Shaping a nanobody against lipopolysaccharide assembly protein B

Let's begin with the surface the nanobody covers on its target, bacterial lipopolysaccharide assembly protein B. It is mostly helical, with a little loop, and it mixes leucines, phenylalanines and other oily side chains with glycines and polar groups.

Here is the target, possibly one domain of the protein: MGDVRSHIERGVAYKINGQYDEALTELRQAVQLAPDNAEAHHQLGLVLGFVGEFEQSLAELERAVQIDGRNVVIRNDLALTYAMLGMYEEARAQFEEVLRQDPTNEVALKQIQFLQF

And here is the starting nanobody: QVQLQESGGGLVQPGGSLRLSCAASGFTVSSYAMSWVRQAPGEGREWVSSIAYNSDKAFYAKSVKGRFTIARDNVKNTLYLLMDSLKSDDTAVYYCAKIGPDYGWGDISWGQGTQVTVSS

Computed backbone of the complex, before any changes:
């Protein structure tokens, strides 16, 4: 009975509680069961970022954006990960795309002003 | 309005120690994941350490594991980075960061940075 939704829900609950090892276990299983599920890749990418596996984090977030390119929440999370790593041109490109899709997006509006240098 | 103020940087010899502070206002540091990130001259930012919300569970980049300790003081509403066994490669501007309210990357707030210089 380990369906993809259950794994994602447990993974997110573990992430919120700061139990990142348990979150990774569940979210890796979710990706394994459903490689084209954008939310599984999204959540796995977030937890990987929290534990400092930034190369893997970017790969998962990029995959999530590839699957669901109109989800501005996922795209903002990718942009913020680029920004955390000092990849400012990449971050700005993603925030600009968020604003093209959703011109009033508060996260993108706030963050892009810090990247105009 | 969220504000983050780093301090405690300075010039130190290799093998020395420093404690960086990040005084927070406008939010409670225990309610968010918090991070230290550094930027060496001419390079991009490098993640250093994170601490989970409502927890003492901490994470470290390989380059600093065993030498640096992240901590917070909820009474003073302050995040710390205790740095031991400093090397020249640790020379950088150090920033603290508040991770946004969805406990992922939904919003990042940054401090202004404090310079750490390790020279022989």
């Amino acid at each position: 009975m380990g369906d993809v939704r259950s794994h994602i829900e447990r993974g997110v609950a573990y992430k919120i509680n700061g139990q990142y090892d348990e979150a990774l276990t569940e979210l890796r299983q979710a990706v394994q069961l459903a490689p084209d599920n954008a939310e599984a890749h999204h959540q796995l990418g977030l937890v990987l970022g929290f534990v400092g596996e930034f190369e893997q984090s970017l790969a998962e977030l990029e995959r999530a954006v590839q699957i669901d390119g109109r989800n501005v929440v996922i795209r903002n999370d990718l942009a913020l990960t680029y920004a955390m790593l000092g990849m400012y041109e990449e971050a700005r490109a993603q925030f600009e795309e968020v604003l093209r899709q959703d011109p009033t997006n508060e996260v993108a509006l706030k963050q892009i002003q810090f990247l105009q240098f | 309005q969220v504000q983050l103020q780093e301090s405690g940087g300075g010039l130190v010899q290799p093998g020395g120690s420093l404690r960086l502070s990040c005084a927070a206002s406008g939010f409670t540091v225990s309610s968010y994941a918090m991070s230290w990130v550094r930027q060496a001259p001419g390079e991009g930012r490098e993640w250093v350490s994170s601490i989970a919300y409502n927890s003492d569970k901490a994470f470290y980049a390989k380059s600093v594991k065993g030498r640096f300790t992240i901590a917070r003081d909820n009474v003073k509403n302050t995040l710390y980075l205790l740095m031991d066994s400093l090397k020249s490669d640790d020379t950088a501007v150090y920033y603290c960061a508040k991770i946004g309210p969805d406990y992922g990357w939904g919003d990042i707030s940054w401090g202004q940075g404090t310079q750490v210089t390790v020279s022989s």

Structures and outcomes alike come from computer prediction, with nothing measured in an assay. Numbering runs sequentially along each chain, without an antibody scheme. Every replacement is in the binder, and each mutant is built on the running best and compared with it.

The starting design cannot be placed reliably on the target, so we can't say what its residues touch. Our first mutant combines Y53L in the CDR2 loop with G106W in CDR3. Predicted affinity holds about level. The placement remains uncertain, and we keep the starting design.

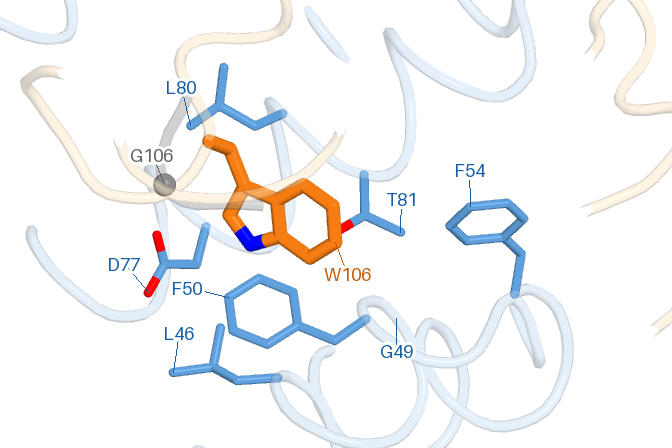
G106W near target L46, F50 and F54, with the old binder overlaid on the new pose, the old side chain gray, the new orange and target residues blue. Throughout, dashed lines are the polar contacts of just the one model drawn; only those that persist from model to model count as bonds in the text.

Next come S50T in CDR2 and G106P in CDR3, adding a methyl group and a rigid ring. The pair is predicted to be tolerated, without real gain. There is still no dependable pose to interpret, and neither replacement stays.

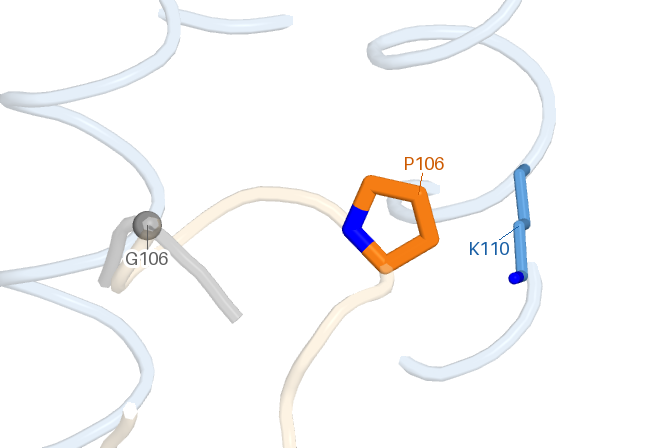
G106P near target K110, with the old binder overlaid on the new pose.

Now take I99H and D107F, which make one CDR3 position more polar and another more oily. Computed binding goes down. With neither design reliably placed, contacts can't tell us why.

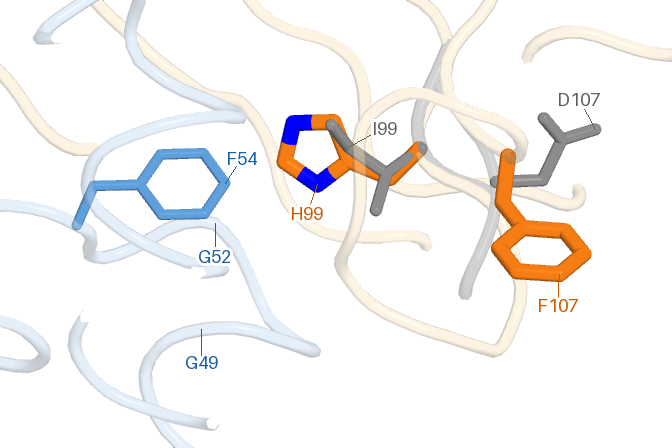
I99H and D107F near target G49, G52 and F54, with the old binder overlaid on the new pose.

K57R keeps a positive charge in CDR2, while I108H puts a polar ring into CDR3. Together they leave predicted affinity about where it was. The pose is still unsettled, and the starting design remains the running best.

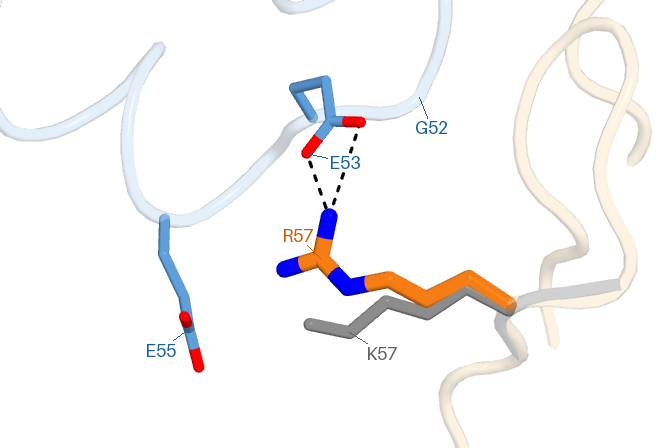
K57R near target G52, E53 and E55, with the old binder overlaid on the new pose.

Y53A and K57Q remove a large ring and a positive charge from CDR2. Predicted affinity rises sharply, and this becomes the running best. We now have a pose to read. Binder A53 lightly brushes target I16, N17, G18 and Y20, while binder Q57 hydrogen bonds to target D21 and the backbone of Y20. Plausibly the small alanine lets the loop settle close and glutamine anchors it, but we can't divide the credit.

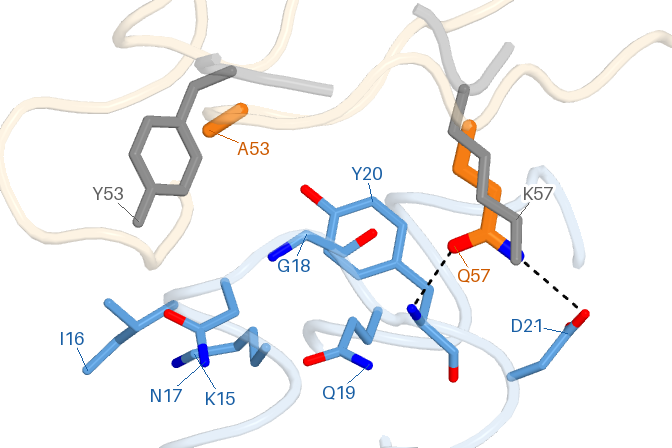
Y53A and K57Q beside the target stretch from K15 to D21.

Consider A53R with Y103F. The alanine makes those light contacts, and the CDR3 tyrosine rests on target I16, its backbone bonding to target K15. Computed binding drops steeply. The arginine bonds to the backbone of target I16, but the phenylalanine only grazes the surface, and binder N54 and S55 lose hydrogen bonds. Extra bulk may be unseating CDR2.

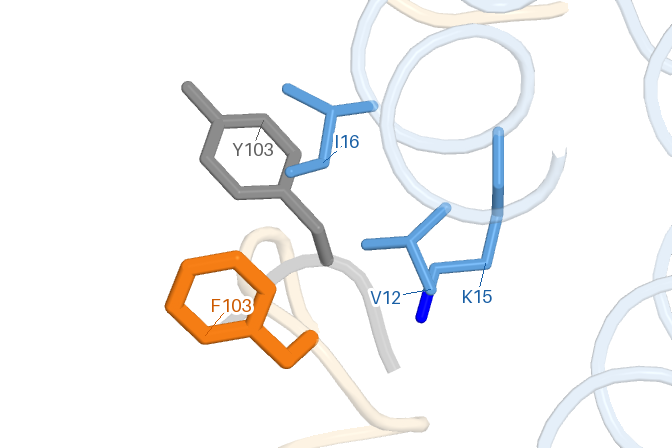
Y103F with target V12, K15 and I16.

The next mutant carries S55Y, W105H and S109D. Binder S55 bonds to the backbone of target G18, and binder S109 brushes target K110. The tryptophan lies among target L46, G49, F54, D77, L80 and M84 and hydrogen bonds to T81. The combination is predicted to be severely damaging. The aspartate gains a salt bridge to target K110 and the tyrosine meets target G18 and Q19, but histidine holds no lasting contact. Losing the broad tryptophan ring probably outweighs those gains.

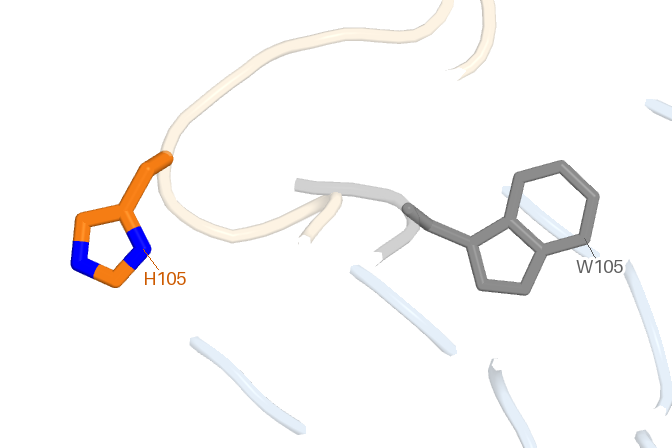
W105H, with the old binder overlaid on the new pose and no target residue close enough to draw.

In CDR3, G104P replaces a glycine that skims target K15, L46 and F50, and D107N replaces an aspartate with a salt bridge to target K110 and a hydrogen bond to Q111. Predicted affinity falls a long way. Proline sits against target L46 and F50, but asparagine loses hold, and CDR2 sheds hydrogen bonds. The missing charge may contribute, though it isn't tested alone.

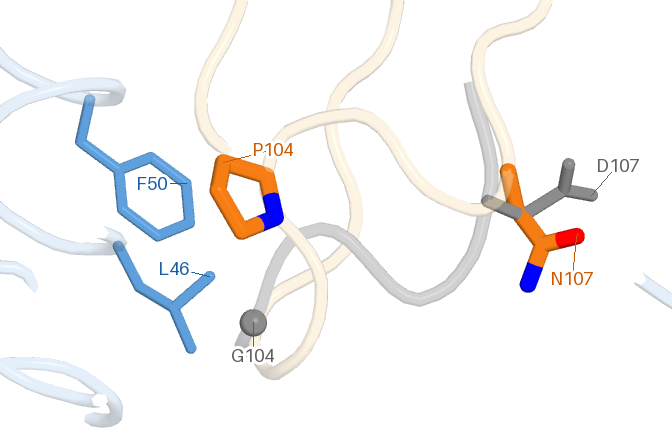
G104P and D107N with target L46 and F50, the old binder overlaid on the new pose.

G104R changes that same glycine, alongside S35N in CDR1, where serine just reaches target M84. Computed binding goes down heavily. Arginine leans on target L46 and D77, asparagine finds no stable partner, and binder A33, A52 and N54 lose contacts. Perhaps accommodating a long side chain displaces the other loops.

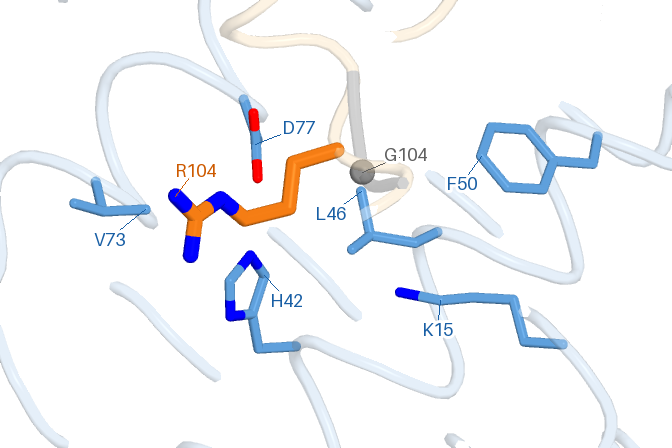
G104R among target K15, H42, L46, F50 and D77.

S35T, Y103D and D107P alter the residues facing target M84, I16 and K110, respectively. There is a large fall in predicted affinity. Threonine fits more closely against target M84, but the new aspartate disengages, and proline only skims target V107 and Q111. Giving up both an aromatic contact and a salt bridge is the likely cost.

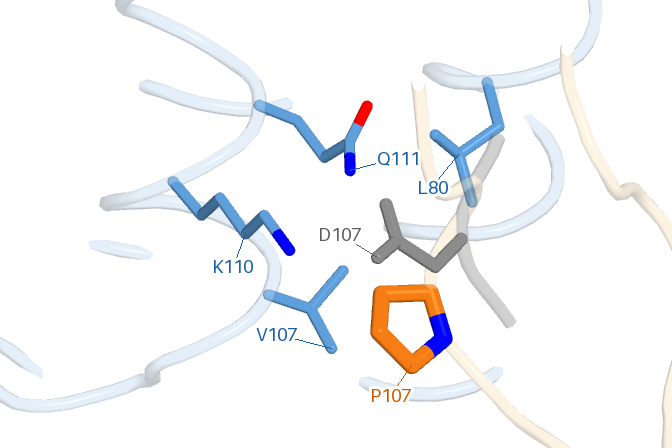
D107P with target L80, V107, K110 and Q111.

What about S50W with Y103M? The serine lightly touches target F50, and the tyrosine lies against target I16. This pair is predicted to be very damaging. Tryptophan reaches target F54 and M84, methionine makes no steady contact, and the pose shifts, costing binder A33, W47 and A52 their packing. The new ring seems to find room at its neighbours' expense.

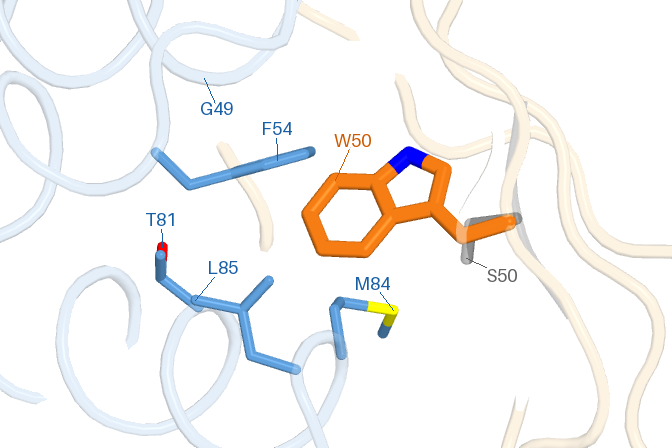
S50W near target F54, T81 and M84, with the old binder overlaid on the new pose.

Now A52T joins G106P. The alanine nestles against target G18 and Y20, and the glycine's backbone bonds to target D77. Predicted affinity plunges, and the binder can no longer be placed with confidence. Threonine may crowd a close fit, while proline restricts the backbone and cannot donate a hydrogen bond. Either could be responsible.

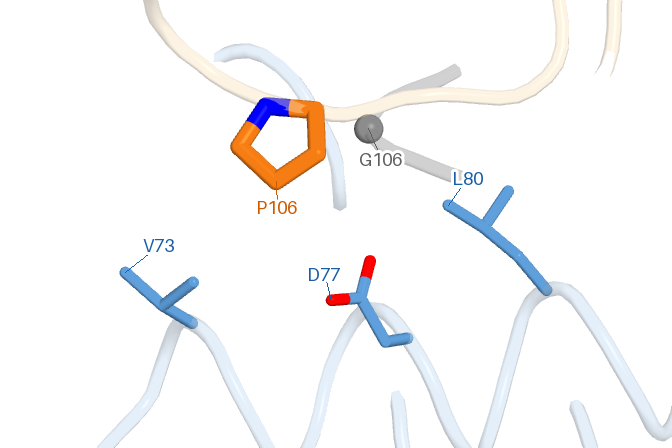
G106P with target V73, D77 and L80.

A33G removes a CDR1 methyl group resting on target F50, and S55N enlarges the serine bonded to target G18. Computed binding goes down. Asparagine preserves that bond, but glycine hardly reaches target F50, and binder N54 and Q57 lose hydrogen bonds to the target backbone. Looser packing may explain the decline.

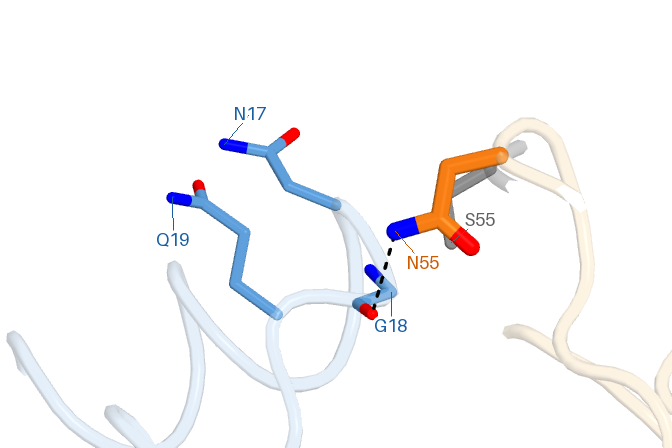
S55N beside target N17, G18 and Q19.

Y103W enlarges the ring on target I16, while I108L reshapes a side chain lying against target L80 and M84. Predicted affinity falls sharply. Leucine keeps the isoleucine's contacts, including a backbone bond to target Q111, whereas tryptophan merely brushes target K15, L46 and D77. That makes binder position 103 the likelier source of trouble.

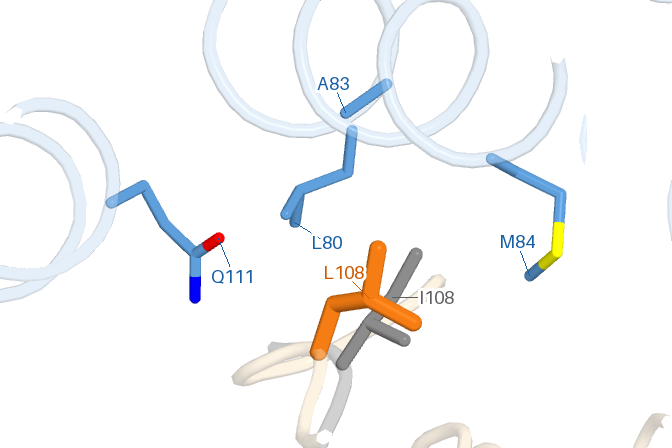
I108L with target L80, A83, M84 and Q111.

T28S changes a CDR1 residue with no lasting target contact, and G104P again replaces the glycine skimming target K15, L46 and F50. The pair is predicted to be advantageous, and both carry forward. Neither new residue holds the target steadily, but binder P101 now meets target I16, the backbone of binder D102 bonds to target K15, and binder Y103 rests on target L46. Some CDR2 contacts go. Proline may be reshaping CDR3, although its earlier pairing with D107N warns that context matters.

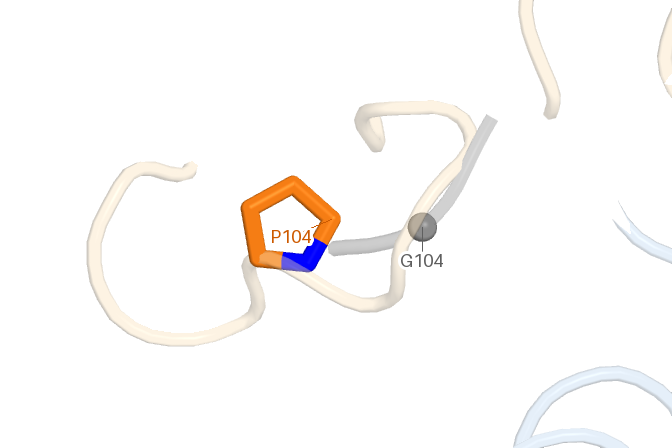
G104P, with the old binder overlaid on the new pose and no target residue within drawing range.

On this running best come A53R, Y103F and D107N. The alanine grazes target N17, G18 and Y20, the tyrosine touches target L46 and hydrogen bonds to T81, and the aspartate now has no steady partner. Computed binding goes far down. The pose shifts, with phenylalanine against target L46, D77 and L80 and the other two making only glancing contact. The lost hydroxyl or the bulky arginine could be to blame.

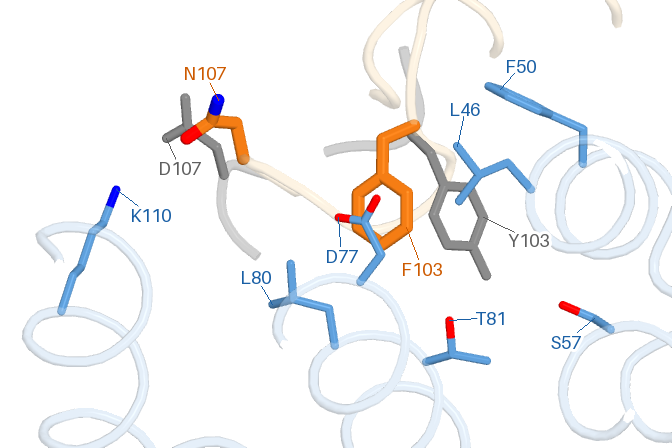
Y103F and D107N with target L46, D77, L80, T81 and K110.

Next are A33P, G100S and D107N. The alanine rests on target F50, the glycine brushes it, and the aspartate is unengaged. Predicted affinity rises, so all three enter the running best. The contacts stay much the same and don't explain the gain. Proline and serine might steady the loops, but that is conjecture.

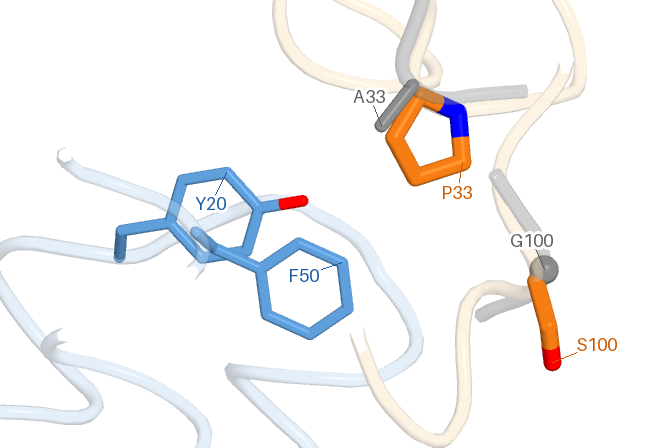
A33P and G100S with target Y20 and F50.

S55N, P101D and Y103F replace a serine now without steady contact, a proline on target I16, and the tyrosine on target L46 and L80. The set is predicted to be highly damaging. No reliable pose survives, so we can only suspect that a charge suits the oily target I16 poorly, or that CDR3 misses the proline or hydroxyl.

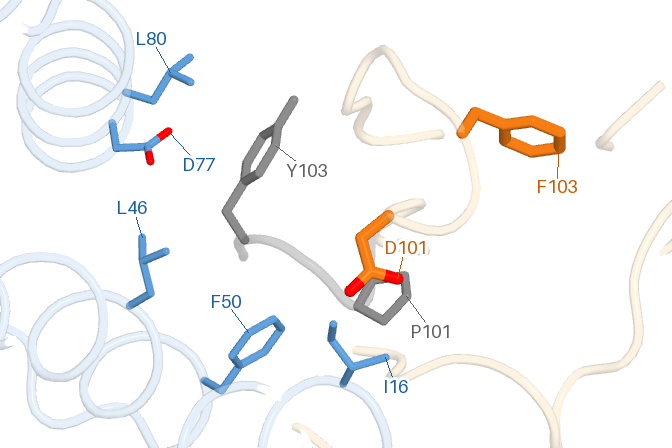
Y103F and P101D near target I16, L46 and L80, with the mutant overlaid on the earlier design's pose.

A53R and Y103F now return as a pair, with the alanine skimming target N17, G18 and Y20 and the tyrosine against target L46 and L80. Computed binding goes down. Arginine bonds to the backbone of target I16 and leans on N17, and phenylalanine lies against target L46, D77 and L80. These reasonable-looking contacts don't account for the loss.

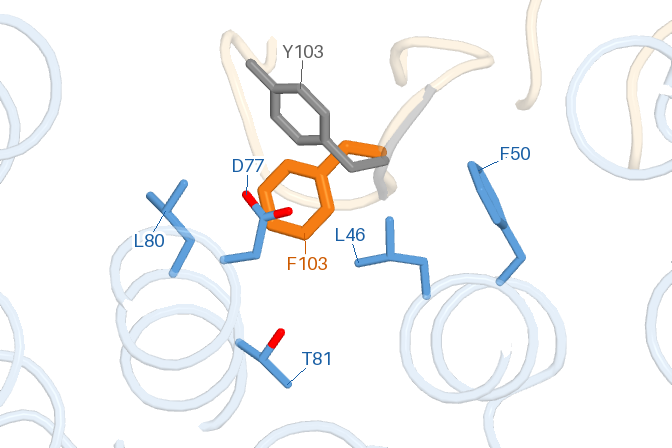
Y103F among target L46, F50, D77, L80 and T81.

The overall best therefore carries T28S, A33P, Y53A, K57Q, G100S, G104P and D107N. Its predicted binding is far better than the starting design's, and its interface is modelled with confidence.

Here is its sequence: QVQLQESGGGLVQPGGSLRLSCAASGFSVSSYPMSWVRQAPGEGREWVSSIAANSDQAFYAKSVKGRFTIARDNVKNTLYLLMDSLKSDDTAVYYCAKISPDYPWGNISWGQGTQVTVSS

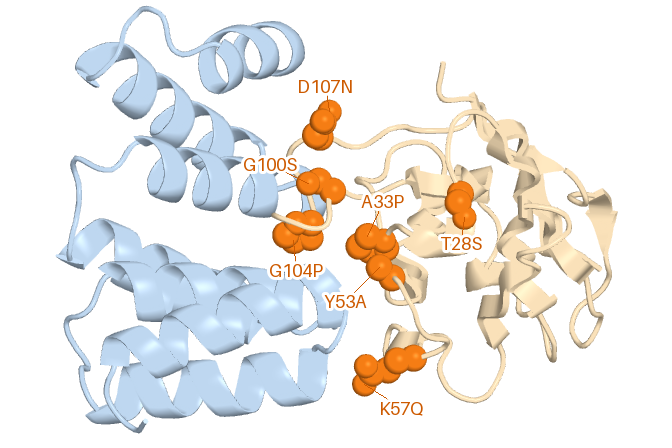
The whole final complex, with the target pale blue, the binder pale orange and side chains that differ from the start as orange spheres.

So what does this target want? The predictions favor broad hydrophobic cover of its helices. Binder W105 spans target F54, L80, T81 and M84, and binder Y103 covers target L46 and L80. Compact, nonpolar binder residues P33, I99 and P104 gather around target F50, while binder P101 meets target I16. The framework contributes too, with W47 on target G52 and F54, and binder R45 and W110 on target M84.

In CDR2, the predictions favor small residues at 52 and 53, with neutral hydrogen bonding side chains nearby: binder N54 for target N17, and binder Q57 for target D21. Binder F59 adds an aromatic ring against target Y20 and V51.

They argue against extra bulk at binder positions 50, 52 and 53, a charge at 101 or 104, and giving up W105 or Y103. Every mutant that replaces that tyrosine loses predicted affinity, even with phenylalanine. All these replacements come in combinations, though, so treat each preference as an inference, and judge any new contact alongside what it costs elsewhere.